The target was a CTCK domain-containing protein from Clupeocephala.

Target sequence: MCFSFHLGTLDNKCTVQKNSTFLVSNGCISSAPVEITSCSGLCETSSIYSAEANALVHSCSCCQEMTTTKKEATLTCPDGSNISHSYIYIGSCGCKASDCSGQSTSLRRRRRRL

Starting nanobody, numbered sequentially: EVQLVESGGGLVQAGDSLRLSCTASGRTSSILLTAWFRQAPGKEREFVSVITWRTRTTDYADSVRGRFSISADSAKNTVYLQMNSLKPEDTAVYYCAVYTGTEFANINRLSDWTHWGQGTQVTVSS

Modelled complex:
């Protein structure tokens, strides 16, 4: 289920957002920021009568990744050693069809991040 | 906890140089990153430069690259911002900030930076 919202802008398109971010894992940190990606934007929904179904047909879509690649970054740990940290890089975003009935089901809610 | 004090601001002419200092006190051993941000009147606070303590790697915003230089002195718990070839558009309050967290540090998300100084004014006149 997609959630649409506005943050005081007029940019409604589902697009890739890029942020420079230091990766941190178990006290290890990347020596330079890496580009971290996400999908953000609005997607269409509709409720339309279908004569074939003789019922309302619902159409929902979510802004999500269309293509991804795997990237690696080197993190430096407190003892001076290095580790490799794998992360997902989004190449493109788009509106993908989803179930309007609440496809995001009863997965146990994790502790909310601040 | 961690406290930060900036110094070195002032009024200068275009083309001049200034050196800002940010001295940390308290629980400084947890600091992973120290950065400089600036805020001009009527604008959002923006990233200027960052240094990693572990590797001393530096990065800069494009608007200051080649003119500003960040460095650190671990003995004094102090980070410096050497600002050369100053322009009127560099006029702002300059803030130092540190990252002591355990998760991602998005440079432009101000809430990720865990401690901030009070700021020092830099004014560059034509």
């Amino acid at each position: 289920m997609c959630f649409s919202f506005h943050l005081g802008t007029l940019d409604n398109k589902c697009t890739v957002q890029k942020n420079s971010t230091f990766l941190v894992s178990n006290g290890c940190i990347s020596s330079a920021p890496v580009e971290i990606t996400s999908c953000s934007g609005l997607c269409e929904t509709s409720s339309i009568y279908s004569a074939e179904a003789n019922a309302l047909v619902h159409s929902c879509s979510c802004c999500q990744e269309m293509t991804t690649t795997k990237k690696e970054a080197t993190l430096t740990c407190p003892d001076g050693s290095n580790i490799s940290h794998s992360y997902i890089y989004i190449g493109s975003c788009g509106c993908k069809a989803s179930d309007c009935s609440g496809q995001s089901t009863s997965l146990r809610r994790r502790r909310r991040r601040l | 906890e961690v406290q930060l004090v900036e110094s070195g601001g002032g009024l200068v002419q275009a083309g001049d140089s200034l050196r800002l200092s940010c001295t940390a006190s308290g629980r400084t051993s947890s600091i992973l990153l120290t950065a400089w941000f600036r805020q001009a009147p009527g604008k959002e606070r923006e990233f200027v430069s960052v240094i990693t303590w572990r590797t001393r790697t530096t990065d800069y915003a494009d608007s200051v690259r080649g003119r500003f230089s960040i460095s650190a002195d671990s003995a004094k718990n102090t980070v410096y911002l050497q600002m050369n070839s100053l322009k009127p558009e560099d006029t702002a309050v300059y803030y130092c900030a540190v990252y002591t967290g355990t998760e991602f540090a998005n440079i432009n998300r101000l809430s990720d930076w865990t401690h901030w100084g009070q700021g020092t004014q830099v004014t560059v006149s034509s």

All structures and outcomes here are predictions from a modelled interface, not measurements.

The first candidate changed the nanobody's Phe104 to Ile and Ile107 to Glu, and the predicted effect was negative. In the parent (the best design so far), Phe104 lay against target Thr21 and Leu23, and Ile107 against target Ser20, Phe22 and Pro33. The variant could not be placed reliably, perhaps because a carboxylate suited that largely nonpolar patch poorly.

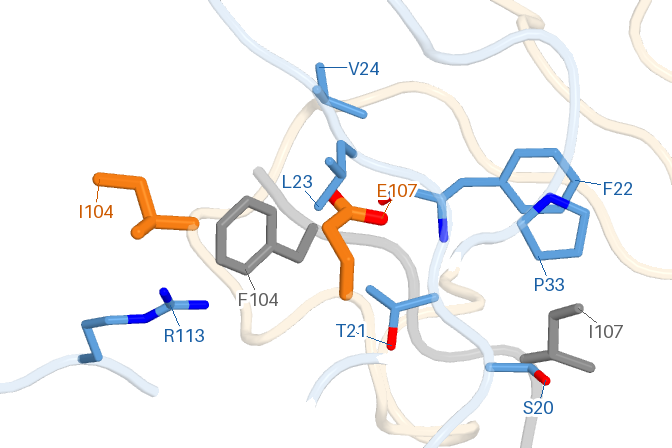
Phe104 to Ile and Ile107 to Glu, overlaid on the parent's pose near target Phe22, Leu23 and Pro33, with old side chains gray, new ones orange and target residues blue. Each close-up shows one of several predicted models, with close polar atoms joined by dashes; the text follows the consensus of the predictions, so the two can differ.

Glu103 to Asp, Ala105 to Phe and Ile107 to Asn together had a positive predicted effect and were kept. Asn107 hydrogen-bonded to target Thr21, replacing the isoleucine's contacts, while Phe105 lost alanine's backbone bond to target Phe22 and Asp103 stayed peripheral. Binder Asp59 also gained contacts with target Ser20 and Pro33, so the benefit may have come from a broader rearrangement.

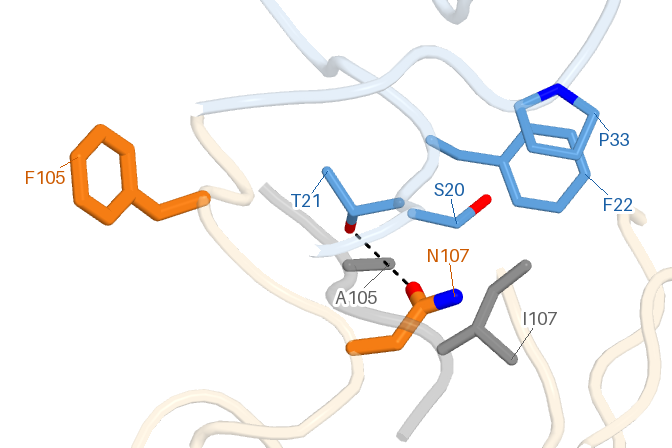
Ile107 to Asn and Ala105 to Phe beside target Ser20, Thr21 and Phe22.

Next came Thr57 to Phe with Asp103 to Met, for a negative predicted effect. Thr57 had touched target Phe22 and hydrogen-bonded to the backbone of target Ser31, whereas Asp103 only grazed the surface. No dependable pose emerged, and swapping a small hydroxyl side chain for a ring seemed the likelier cause.

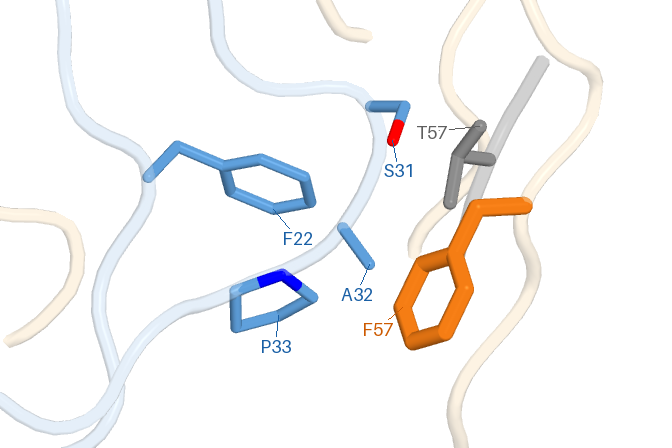
Thr57 to Phe near target Phe22 and Ser31.

For Leu32 to Arg, Asp59 to Asn and Thr102 to His, the predicted effect was negative. In the parent, Asp59 hydrogen-bonded to target Ser20, Thr102 paired backbones with target Asn26, and Leu32 hardly reached the target. A neutral amide may have accepted the serine's bond less well, but the variant's placement was too uncertain to tell.

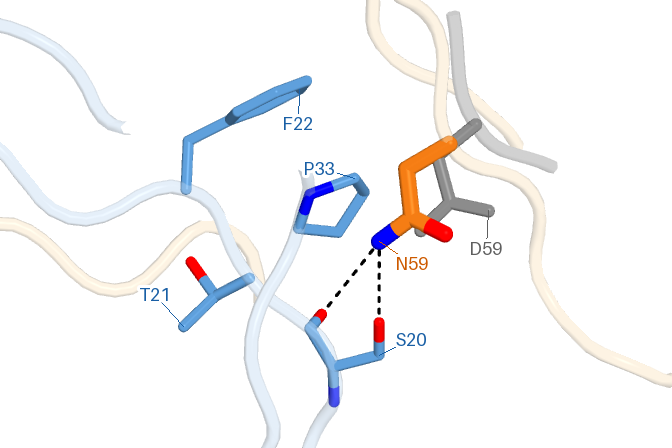
Asp59 to Asn beside target Ser20 and Pro33.

Combining Thr52 to Phe, Thr57 to Val and Phe104 to Pro gave a strongly negative predicted effect, with no credible pose. Both threonines had rested on target Phe22, and Phe104 had shared a backbone bond with target Val24. Valine lacks threonine's hydroxyl, proline lacks a backbone NH, and a ring at 52 could have crowded the site.

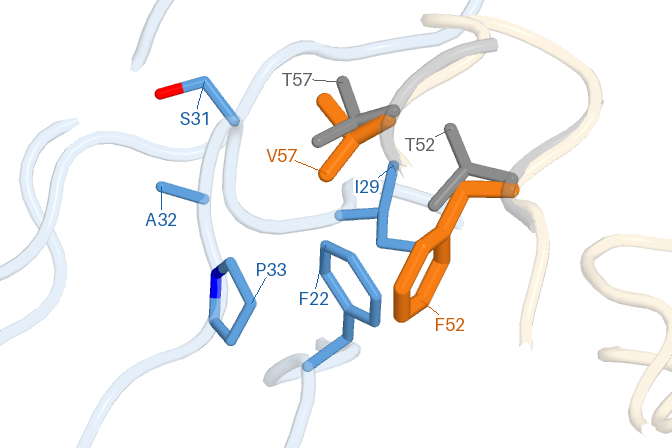
Thr52 to Phe and Thr57 to Val, overlaid on the parent's pose near target Phe22, Ile29 and Ser31.

The predicted effect of Arg54 to Ala, Asp59 to Ala and Asp103 to Trp was strongly negative. Arg54 had hydrogen-bonded to the backbones of target Gly27 and Thr76 while lying against target Ile29, Cys77 and Pro78. Truncating it along with Asp59 plausibly removed two polar anchors, and the complex no longer modelled convincingly.

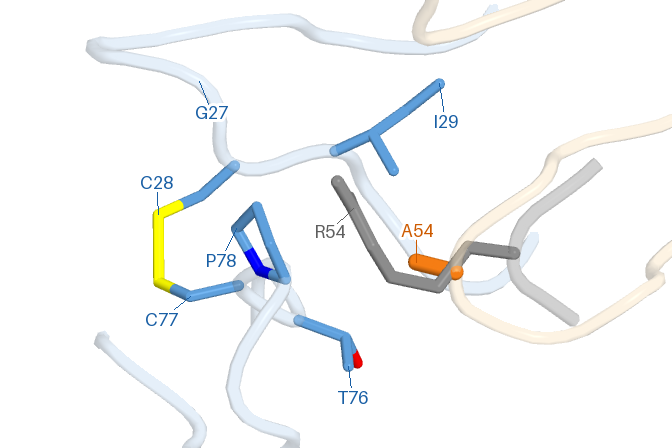
Arg54 to Ala among target Gly27, Ile29, Thr76 and Pro78.

Thr52 to Asn with Phe104 to Asn had a positive predicted effect, and this candidate became the parent. Asn52 kept the contact with target Phe22, added target Ile29 and hydrogen-bonded to the backbone of target Ser30. Binder Thr55 also gained a bond to target Ser31. Asn104 lost its backbone bond to target Val24, which suggested that the gain came from CDR2, where an amide could reach farther than threonine's hydroxyl.

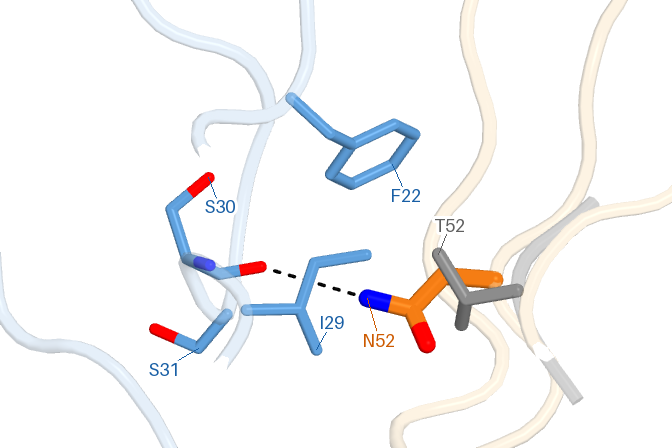
Thr52 to Asn beside target Phe22, Ile29 and Ser30.

The next candidate carried Asn52 to Ile, Thr57 to Met and Thr102 to Ile, and its predicted effect was strongly negative. Asn52 and Thr57 had bonded to the target backbone at Ser30 and Ser31, which the hydrophobic replacements could not do. Thr102 had sat against target Gly27. The lost polar groups may explain why no reliable pose was found.

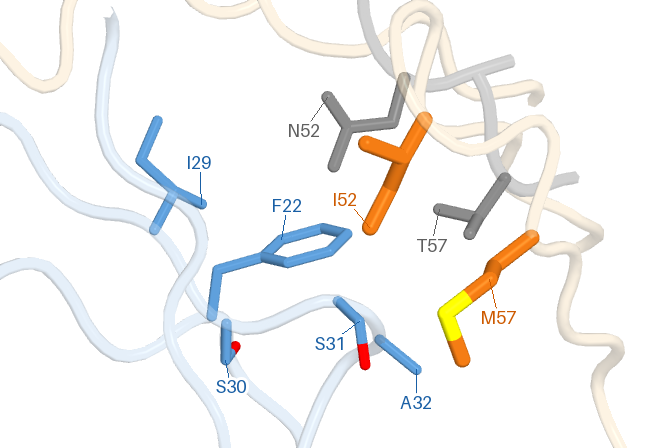
Asn52 to Ile and Thr57 to Met near target Phe22, Ser30 and Ser31.

With Thr102 to Ser, Asp103 to Glu and Phe105 to Leu, the predicted effect was strongly negative. The parent's Thr102 bonded to the backbones of target Asn26 and Gly27, Asp103 to that of target Asn26, and Phe105 leaned on target Val24. Although conservative, the mutations left the binding mode unresolved, possibly because this CDR3 arrangement depended on exact side-chain shapes.

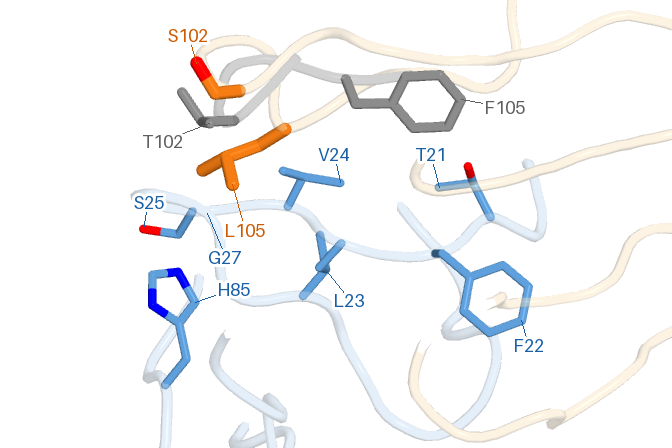
Thr102 to Ser and Phe105 to Leu near target Phe22, Val24 and Gly27.

Thr102 to Ser and Phe105 to Leu were then tried with Asp103 to Tyr, giving a strongly negative predicted effect. The same contacts were at stake, and again no trustworthy pose resulted. Both candidates removed the short aspartate that bonded to target Asn26, but that loss could not be separated from the two shared mutations.

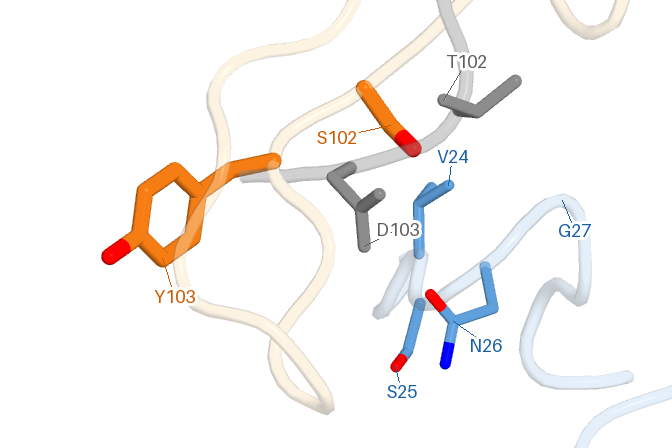
Thr102 to Ser and Asp103 to Tyr, overlaid on the parent's pose along target Val24 through Gly27.

Changing Leu32 to Ile, Tyr99 to Ile and Asn107 to Lys produced a strongly negative predicted effect. Leu32 had covered target Ile29, Tyr99 had covered target Val24, and Asn107 had hydrogen-bonded to target Ser20 and Thr21. The variant had no clear placement; a long, charged lysine may have fitted poorly, or the reshaped packing may have mattered.

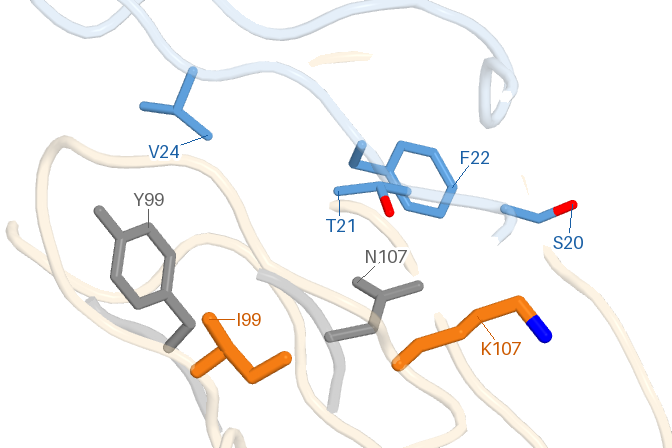
Asn107 to Lys and Tyr99 to Ile near target Ser20, Thr21 and Val24.

Thr102 to Ser and Phe105 to Leu, this time with Asn107 to Ile, had a positive predicted effect, and all three were carried forward. Leu105 and Ile107 formed backbone bonds with target Phe22 and Ser20 respectively. Both packed against that phenylalanine, and Ile107 also reached target Pro33. Ser102 lost the bonds to target Asn26 and Gly27, while binder Asn52 traded its packing for a bond to target Ser31.

CDR3 thus recovered its original backbone pairing, now with a larger aliphatic side chain at 105. The serine and leucine pair evidently depended on context, perhaps needing Ile107, the retained Asp103 or both.

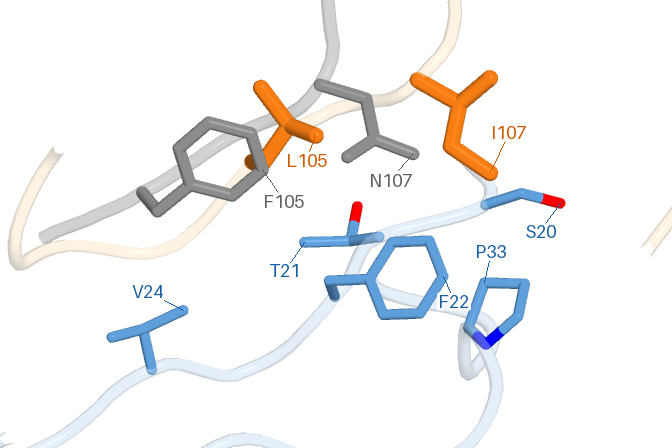
Asn107 to Ile and Phe105 to Leu beside target Ser20, Phe22 and Pro33.

For Asn52 to Arg with Asp103 to Glu, the predicted effect was strongly negative. Arg52 gained contacts with target Phe22 and Ile29 but gave up the bonds to target Ser30 and Ser31, and binder Arg54 lost its bonds to target Gly27 and Thr76. Position 103 stayed marginal, so the long new arginine probably cost more by displacing its neighbour than it added.

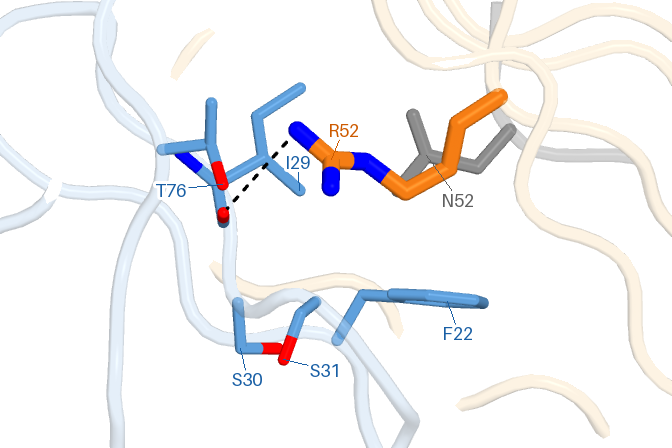
Asn52 to Arg among target Phe22, Ile29, Ser30 and Ser31.

Arg54 to Asn and Leu105 to Ala had a negative predicted effect. Both positions kept their hydrogen bonds, but Asn54 no longer packed against target Thr76, Cys77 and Pro78, nor Ala105 against target Phe22. This suggested that the surface buried by the longer side chains mattered in its own right.

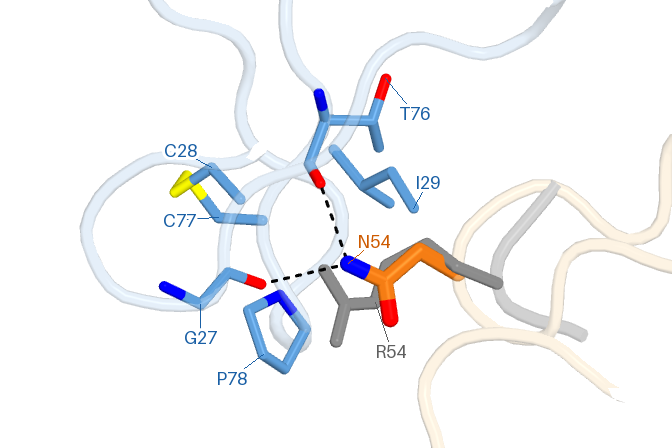
Arg54 to Asn near target Gly27, Thr76, Cys77 and Pro78.

A candidate with Asn52 to Glu, Asp103 to Asn and Asn104 to Gly showed a strongly negative predicted effect and could not be positioned with confidence. Glutamate cannot donate hydrogen bonds, as Asn52 may have done to target Ser30 and Ser31. Glycine removed a side chain that had touched target Thr21 and Leu23 and bonded to target Val24.

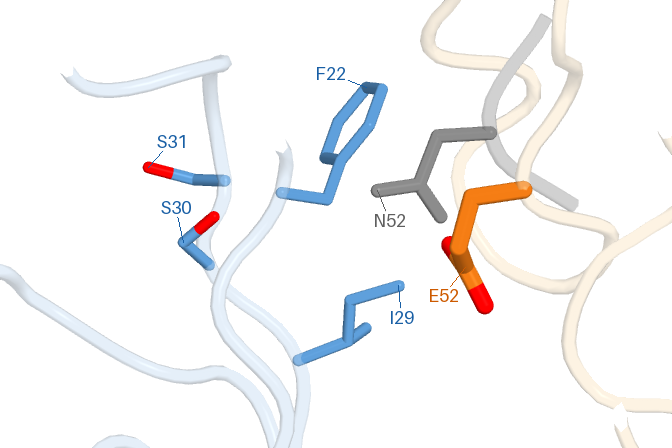
Asn52 to Glu beside target Ser30 and Ser31.

The predicted effect of Leu105 to Phe with Asn106 to Ser was strongly negative. Leu105 had fitted against target Phe22, and Asn106 had hydrogen-bonded to target Asn19. No convincing pose remained. An earlier parent had accommodated Phe105, so the ring may have been awkward only in this loop arrangement, or serine too short for its partner.

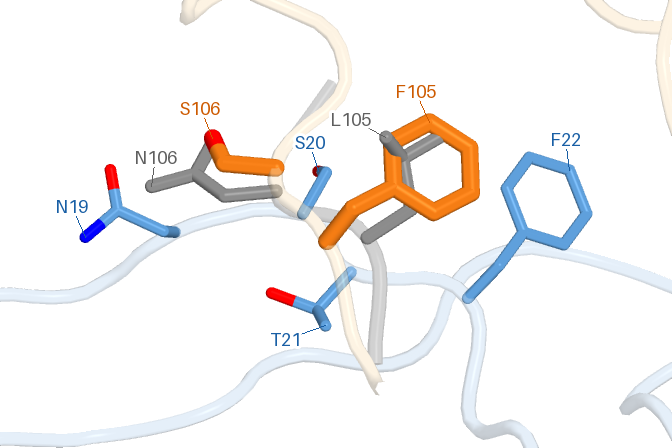
Leu105 to Phe and Asn106 to Ser along target Asn19 through Phe22.

Val50 to Trp, Asn52 to Trp and Asn104 to Phe gave a strongly negative predicted effect. Val50 had met target Phe22, with Asn52 bonded to the target backbone nearby. Phe104 had been tolerated before, so crowding by two indoles was the more plausible reason the model found no settled fit.

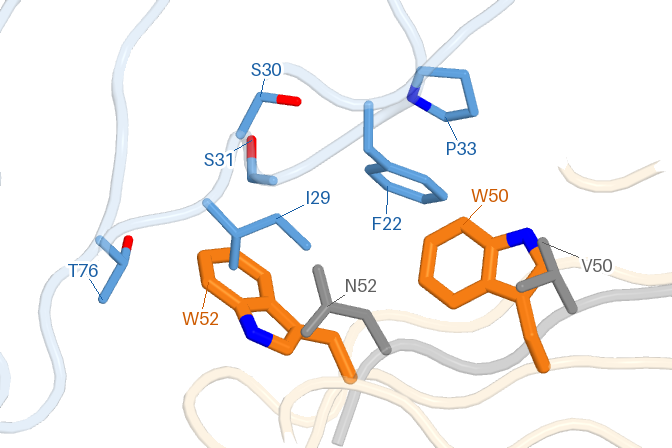
Asn52 to Trp and Val50 to Trp near target Phe22, Ile29 and Pro33.

With Leu33 to Ala, Ser102 to Asp and Ile107 to Pro, the predicted effect was negative. Ala33 lost leucine's contacts with target Phe22 and Ile29. Pro107 still touched target Phe22 but lost target Pro33 and the backbone bond to target Ser20, consistent with its missing NH. Position 102 remained at the fringe.

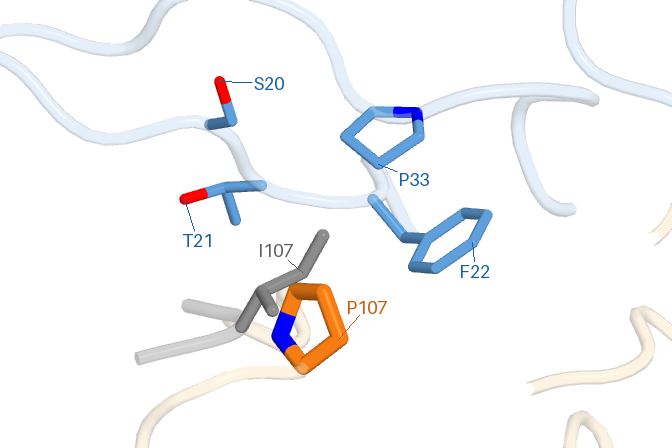
Ile107 to Pro beside target Ser20, Phe22 and Pro33.

The best design was the twelfth candidate, which differed from the start by Thr52 to Asn, Thr102 to Ser, Glu103 to Asp, Phe104 to Asn and Ala105 to Leu. Their combined predicted effect was strongly positive, although the interface was modelled with only moderate confidence.

Final nanobody: EVQLVESGGGLVQAGDSLRLSCTASGRTSSILLTAWFRQAPGKEREFVSVINWRTRTTDYADSVRGRFSISADSAKNTVYLQMNSLKPEDTAVYYCAVYTGSDNLNINRLSDWTHWGQGTQVTVSS

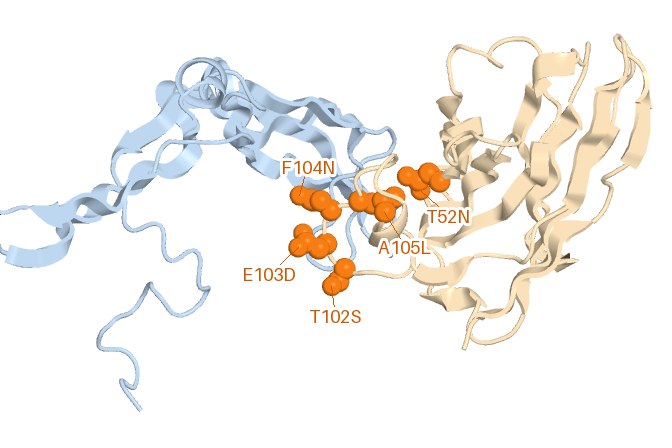
The final complex, with the target pale blue, the binder pale orange and side chains that differ from the start as orange spheres.

Since no mutation was tested alone, the preferences at each position are inferences. The predictions favored aliphatic side chains around target Phe22, Ile29 and Pro33, supplied by binder Leu32, Leu33, Val50, Leu105 and Ile107, the last two also pairing with the target backbone. In CDR2 they favored compact polar residues, Asn52 and Thr57, against the backbone of target Ser30 and Ser31, and a long Arg54 bridging target Gly27 and Thr76 through Pro78. Binder Asn104 and Asn106 added hydrogen bonds to target Val24 and Asn19. The predictions argued against bulky or charged residues at binder position 52, hydrophobic replacements at 57, shortening 33 or 54, and charge or proline at 107.